# Substitutions in a nanobody against a cold-shock protein

A lysine, with its long hydrocarbon stem and positive tip, projects from a strand of the target, a cold-shock protein from Acidimicrobiia. Around it lie valines, a leucine and several acidic side chains. The binder is a nanobody, and both chains are numbered sequentially, not by an antibody scheme.

Target sequence: MQGVIKSYDPVTGDGVLVNEADLADIDLAADALEGSLFRMLRQGQRVQFDLDENGRATRLRLGSEVDMGTPEF

Starting nanobody: EVQLAESGGGLVEPGGSLRLSCAASGRTSNILYMGWGRQAPGKQRELVATIFDNGIILYVDSVKGRFTISRDNAKNTVYLQMNSLKPEDTAVYYCNAAINIRRGRTEDSWGQGTQVTVSS

In silico complex, binder last:
């Protein structure tokens, strides 16, 4: 799944992203950045994520190449 | 706080076009992004288009290719150009803004809405 970071508090780890598919807000899970390359998130940052059992966004991936310039080939 | 004023709604035939405007006033420096939602009779309000400060634009699939969101930063105004309108687009359209209320915390603000009716 993909989305865009709406807000993030680096002190508490609380945050919200906008789901690209339906523009709905999805809360970040407490473990959202565990195992990722992210040390913080910024508003407007595009990410990939999975939903946990509570419907929160987890396993955020750097998608470090979110704008990977994927060849059209 | 932030006040949102929508305009541009009306009655239009299927296939027609309308352009909605939303002017933000008040503490507009707290706005993180703006967008549009709509609520059809008997349905829940849904966001349809969002424009972020960094220029990222998102649309729901049902309006892609027909609606275009744009922004005039100097006026704190967003626009929704709606083309190829269908009866299914009939709804009250609400301007939306995400407001920074403190570090890492946001709250949505909504306008009073403007009626769009697509009918022959």
């Amino acid at each position: 799944m993909q989305g865009v970071i709406k807000s993030y508090d680096p002190v508490t780890g609380d945050g919200v992203l906008v789901n690209e598919a339906d523009l709905a807000d999805i809360d970040l899970a407490a473990d959202a950045l565990e195992g990722s390359l992210f040390r913080m998130l910024r508003q407007g940052q595009r990410v990939q994520f999975d939903l946990d059992e509570n419907g929160r966004a987890t396993r955020l991936r750097l998608g470090s190449e979110v704008d990977m310039g994927t060849p059209e080939f | 706080e932030v006040q949102l004023a929508e305009s541009g709604g009306g009655l239009v035939e299927p296939g027609g076009s309308l352009r909605l405007s939303c002017a933000a006033s008040g503490r507009t420096s707290n706005i993180l992004y703006m967008g549009w939602g709509r609520q059809a009779p008997g349905k829940q309000r849904e966001l349809v288009a969002t424009i972020f400060d960094n220029g990222i634009i998102l649309y729901v699939d049902s309006v892609k290719g027909r609606f275009t969101i744009s922004r005039d930063n100097a006026k704190n105004t967003v626009y929704l150009q709606m083309n190829s309108l269908k009866p299914e687009d009939t709804a009250v359209y609400y301007c939306n803004a995400a407001i920074n209320i403190r570090r890492g915390r946001t709250e949505d603000s909504w306008g009073q809405g403007t009626q769009v009716t697509v009918s022959s």

All structures and binding effects described here are computed, not measured.

That lysine is target K6. At the start, binder Y33 hydrogen-bonds to it, D108 forms a salt bridge with it, and A98 and T106 lie against it. Binder F52 covers target V4 and V18, while binder L47 and L58 meet target L23. Each round makes substitutions in the parent sequence, the best nanobody so far, and a variant becomes the parent only if it improves on it.

## Round 1: D108S

The D108S variant is predicted to bind the target worse. In CDR3, D108 pairs with target K6 but also sits near the like-charged target D25. Serine removes both attraction and repulsion, and no reliable pose emerges, suggesting that the salt bridge outweighs the repulsion.

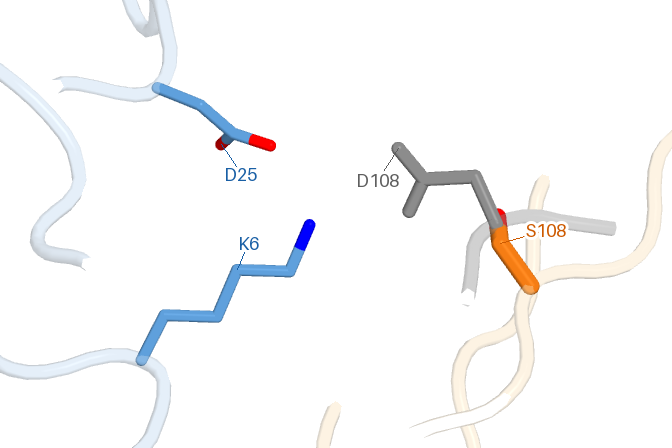
D108S laid onto the parent's pose near target K6 and D25, with the old side chain gray, the new one orange and target residues blue. These views use one predicted model apiece and draw its polar contacts as dashes; the text goes by what most predictions agree on, which may be fewer bonds.

## Round 2: Y33H/F52V

Swap in Y33H/F52V and the nanobody ends up a weaker predicted binder. Y33 in CDR1 covers target K6 and V18, and F52 in CDR2 covers target V4 and V18. Both replacements are smaller and may leave this patch underfilled, though the uncertain pose cannot separate their effects.

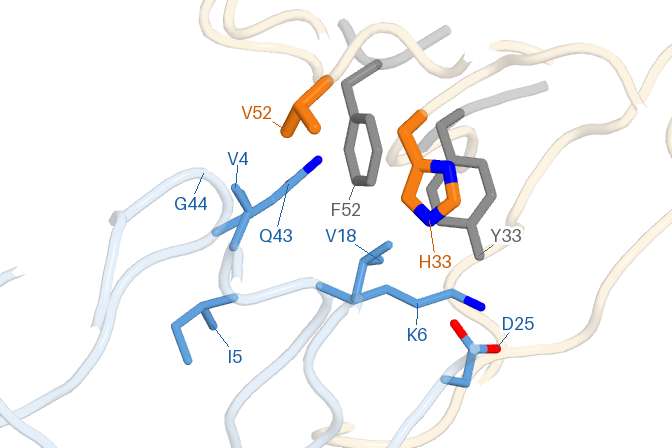
Y33H/F52V with target V4, K6 and V18.

## Round 3: A98Y

If A98Y is applied, predicted binding goes down. The methyl group of A98 in CDR3 rests against target K6. The variant finds no convincing placement, plausibly because a tyrosine ring crowds the lysine.

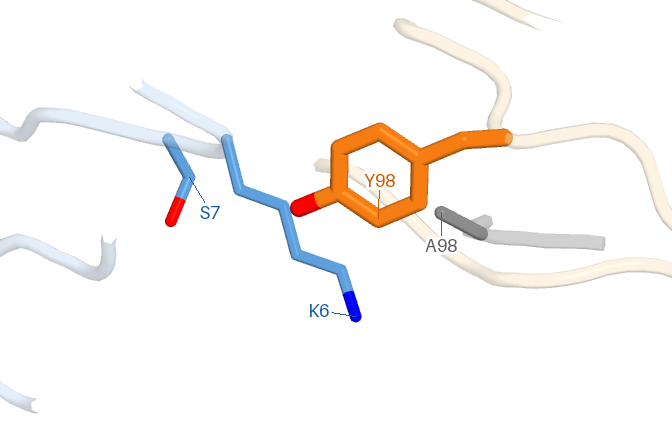
A98Y with target K6 and S7.

## Round 4: Y33R/G104H

The modelled interaction of Y33R/G104H loses strength against the parent, and its geometry is unresolved. Arginine puts a positive charge where tyrosine bonded to the positive target K6. Histidine adds bulk at a CDR3 glycine that only grazes target S7, Y8 and D9. Either could be responsible.

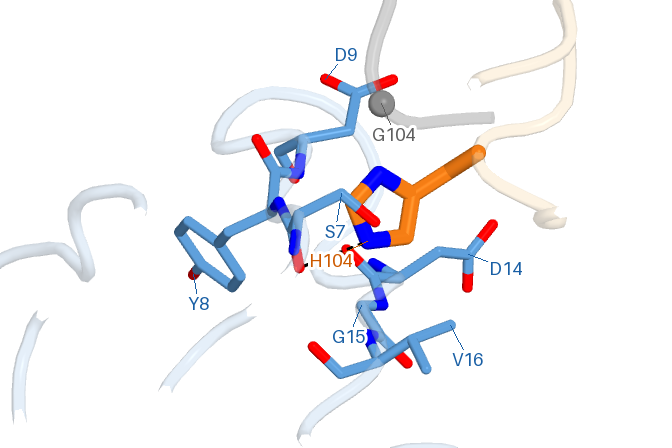
G104H with target S7, Y8 and D9.

## Round 5: Y33K/F52Y

Engineered into the parent, Y33K/F52Y loosens predicted binding and leaves no dependable pose. Lysine again brings like charge toward target K6, while tyrosine adds a polar hydroxyl to the ring covering target V4 and V18. Both are plausible costs.

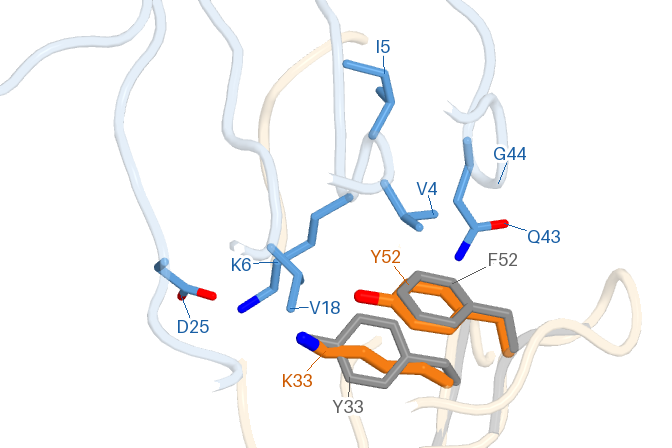
Y33K/F52Y laid onto the parent's pose near target V4, K6 and V18.

## Round 6: L32I/D108G

The L32I/D108G variant is expected to bind less well, and its docking is uncertain. L32 in CDR1 hydrogen-bonds to target Q43 through its backbone, which isoleucine could also do. Glycine removes the salt bridge to target K6, the likelier cause given round 1.

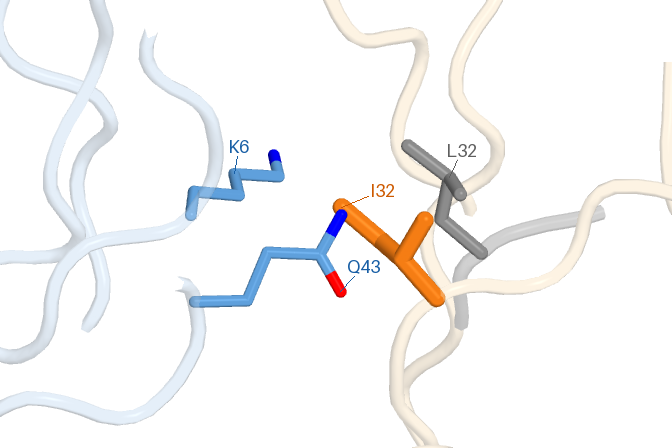
L32I with target K6 and Q43.

## Round 7: L32T/I56F

With L32T/I56F swapped in, the nanobody is predicted to bind much like the parent. Threonine keeps the backbone bond to target Q43. In CDR2, phenylalanine trades isoleucine's contact with target G44 for target V4, R46 and M68, and binder L58 gains target V18. The extra contacts bring no net benefit, so the parent stays.

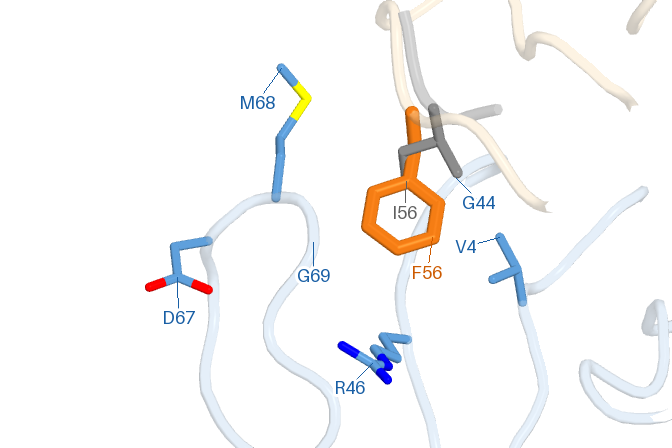
I56F with target V4, G44, R46 and M68.

## Round 8: G104Y/T106L

Applying G104Y/T106L lowers computed binding. G104 skims target S7 through D9, and T106, also in CDR3, leans on target K6. The model cannot place the variant with confidence; perhaps the loop runs too close to the target for one or both larger side chains.

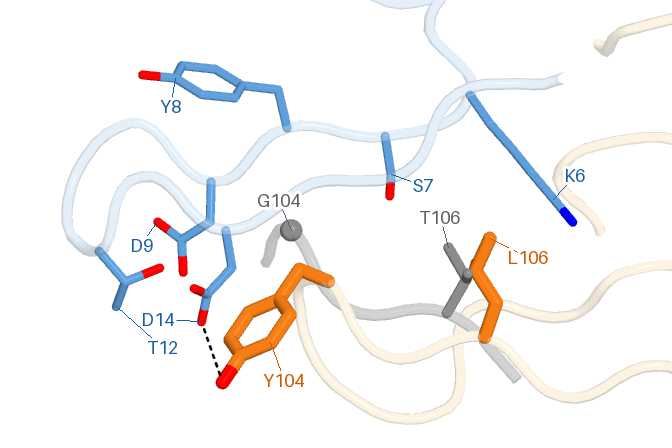
G104Y/T106L with target K6, S7, Y8 and D9.

## Round 9: L58Y

The interaction made by L58Y is predicted to lose strength. L58 in CDR2 nestles against target V4 and L23. With tyrosine no clear pose is found, suggesting that this nonpolar spot suits leucine better than a large, rigid ring.

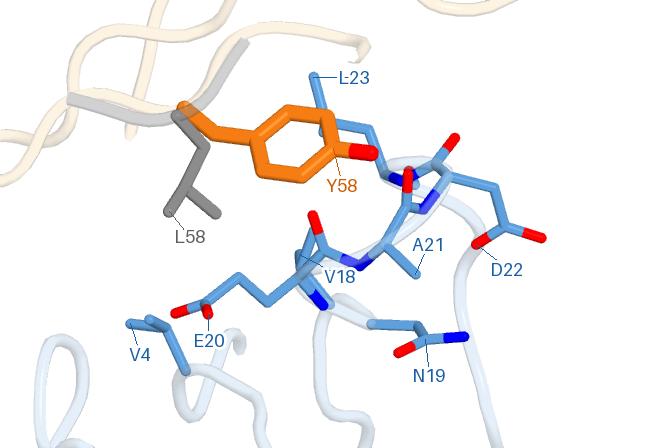
L58Y laid onto the parent's pose near target V4 and L23.

## Round 10: N54G/R105H

Built into the parent, N54G/R105H roughly preserves predicted binding and is not carried forward. Glycine gives up the CDR2 hydrogen bond to the backbone of target G44, and histidine turns a CDR3 salt bridge with target D14 into a hydrogen bond. Binder L58 gains target E20, while Y33 loses its bond to target K6. These polar links appear individually negotiable, unless the changes offset each other.

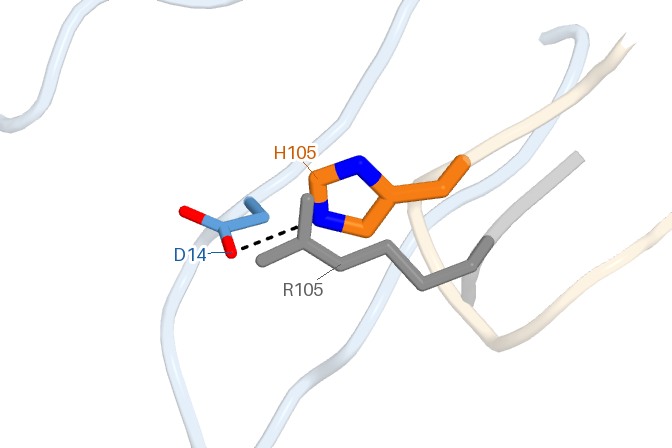
R105H with target D14.

## Round 11: L58K

The L58K variant binds worse in the prediction, with no trustworthy pose. Lysine brings a charge to the spot where leucine meets target V4 and L23. Together with L58Y, this points to a preference for a compact, nonpolar side chain.

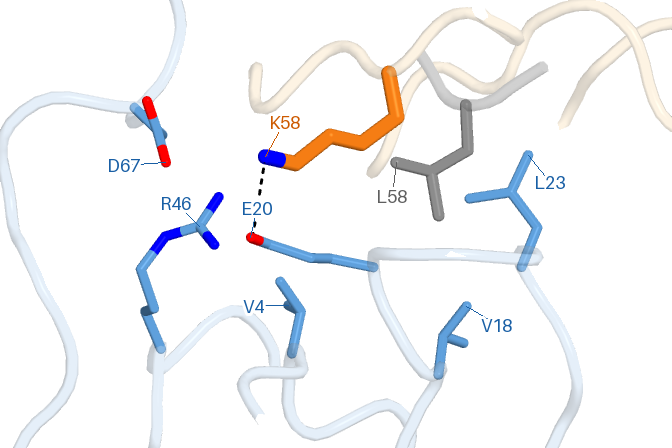
L58K with target V4, E20 and L23.

## Round 12: I56S/T106Y

Swap in I56S/T106Y and the expected result is a weaker binder. Serine strips away hydrocarbon that touched target G44, and tyrosine adds a large ring beside target K6. The pose is unsettled, so lost packing and crowding both remain possible.

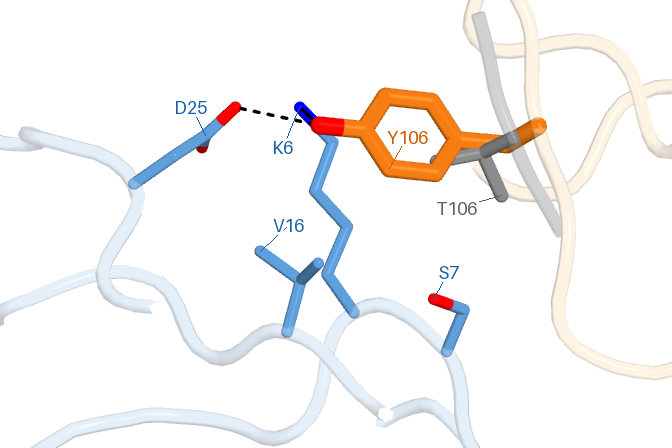
T106Y with target K6 and S7.

## Round 13: L32V

If L32V is applied, predicted binding goes up. In place of leucine's backbone bond to target Q43, valine packs against target K6 and Q43. Binder T50 also reaches target L23, although Y33 loses its hydrogen bond to target K6. The shorter nonpolar side chain may let the surfaces settle together better. This variant becomes the parent sequence.

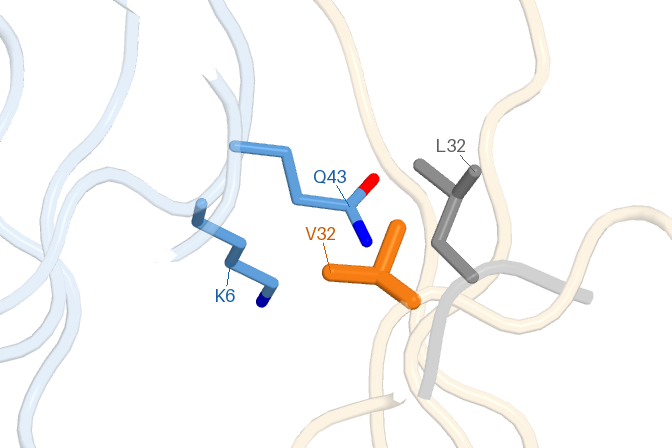
L32V with target K6 and Q43.

## Round 14: N54D/R102N

The computed interaction of N54D/R102N is weaker than the new parent's. Aspartate lacks asparagine's amide donor and merely brushes target G44, while CDR3 position 102 loses its faint touch on target S7. Since N54G also lost the G44 bond in a neutral round, the added negative charge or the removed arginine may matter more.

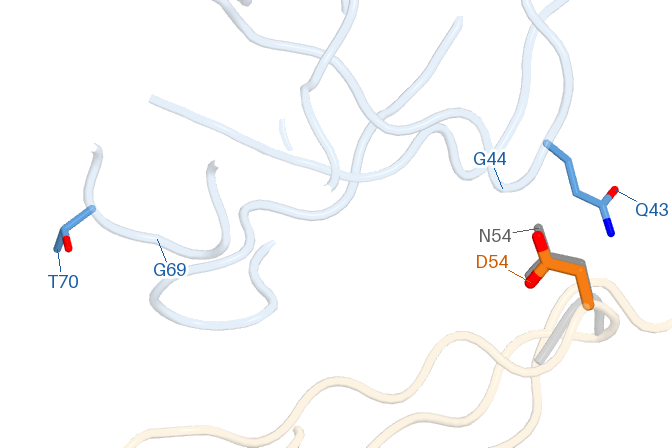
N54D with target Q43 and G44.

## Round 15: I99V/T106V

Engineered into the parent, I99V/T106V tightens predicted binding. CDR3 position 99 makes no lasting target contact before or after. V106 matches threonine's shape but replaces its hydroxyl with a methyl, and touches target S7 as well as K6. Binder Y33 regains its bond to target K6, while binder V32, R103 and G104 lose contacts with target K6, D9 and S7, respectively. A small nonpolar group may suit the lysine's stem, but I99V could contribute indirectly. Both substitutions are carried forward.

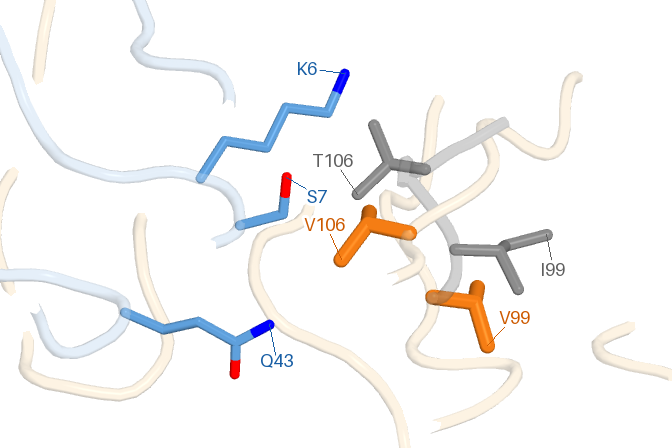
I99V/T106V with target K6, S7 and Q43.

## Round 16: Y33I/L58F

The Y33I/L58F variant is predicted to bind far worse. I33 still touches target K6 but loses the hydrogen bond and target V18. F58 keeps target V4 and E20 but exchanges L23 for R46. The whole pose shifts: binder R45, L47 and F52 find new contacts, while binder V32, F52 and N54 lose theirs with target Q43, V18 and G44, respectively. Shrinking one central side chain and enlarging another apparently spoils the fit.

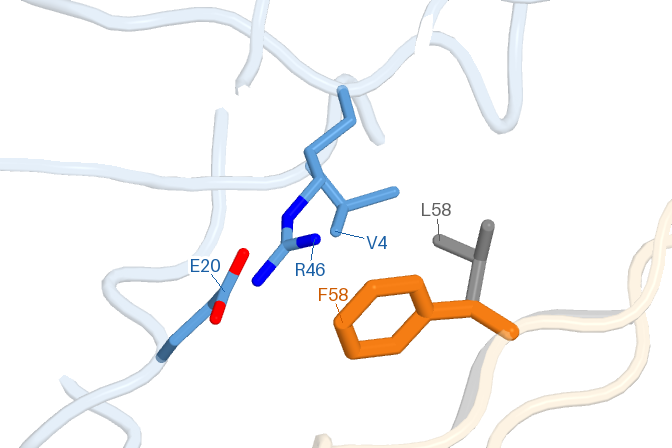
L58F near target V4, E20 and R46, with the parent laid onto the new pose.

## Round 17: G104K/D108F

Swap in G104K/D108F and the nanobody ends up a much weaker predicted binder, with no credible pose. Lysine adds a long side chain where glycine skirts target S7 through D9. Phenylalanine removes the charge partner of target K6, a probable cost in light of round 1.

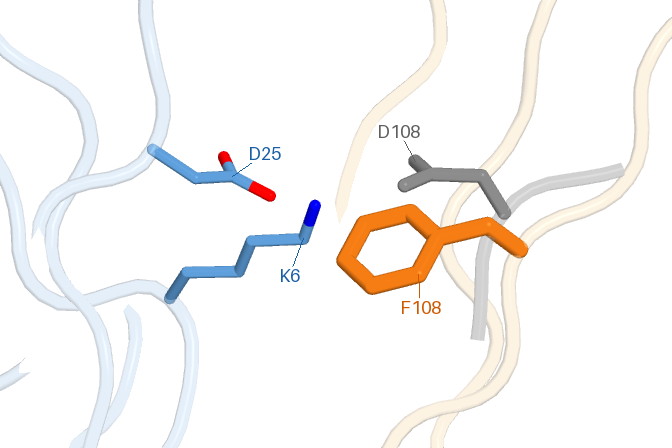
D108F laid onto the parent's pose near target K6 and D25.

## Round 18: M34L/F52W

With M34L/F52W applied, predicted binding rises. CDR1 position 34 has no persistent target contact with either side chain. Tryptophan keeps phenylalanine's contacts with target V4 and V18 and extends to I5, K6 and G44. Its broad ring probably covers the patch more fully, although M34L is not tested separately. Both substitutions are kept.

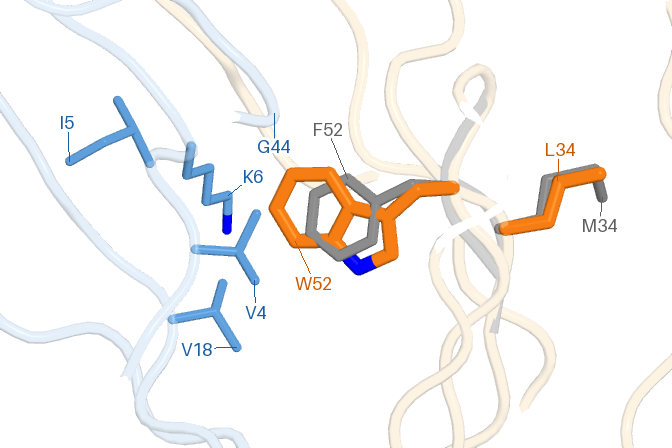
M34L/F52W near target V4, I5, K6, V18 and G44, with the parent laid onto the new pose.

## The final design

The best design combines L32V/M34L/F52W/I99V/T106V. It is predicted to bind far better than the starting nanobody, and its interface is modelled with confidence.

Final nanobody: EVQLAESGGGLVEPGGSLRLSCAASGRTSNIVYLGWGRQAPGKQRELVATIWDNGIILYVDSVKGRFTISRDNAKNTVYLQMNSLKPEDTAVYYCNAAVNIRRGRVEDSWGQGTQVTVSS

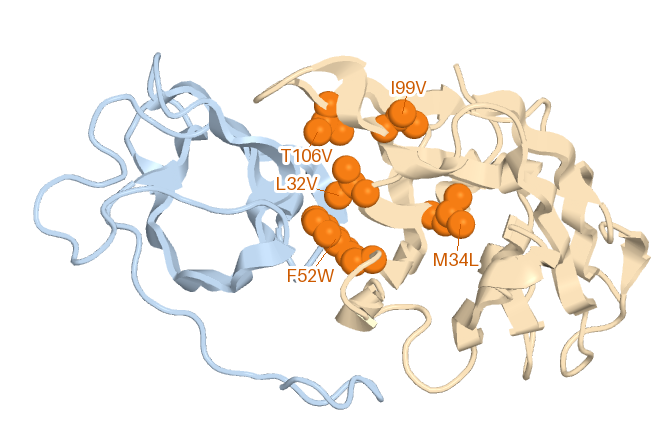
The final complex, with the target pale blue, the binder pale orange and the side chains that differ from the start as orange spheres.

## What this target wants

The predictions favor surrounding target K6 with an aspartate at binder position 108 for its charge, tyrosine at 33 for packing and a hydrogen bond, and small nonpolar side chains at 98 and 106. They also favor valine at 32 against target Q43, tryptophan at 52 over target V4 and V18, and leucine at 58 between target V4 and L23. At the rim, binder N54, N100 and R103 make polar contacts with target G44, Q43 and D9, though none is shown to be essential.

The clearest changes to avoid, each unfavorable in the predictions on its own, are serine at 108, tyrosine at 98, and tyrosine or lysine at 58. Replacing Y33, enlarging G104 and adding bulk at 106 also look unfavorable, but that evidence comes only from paired substitutions.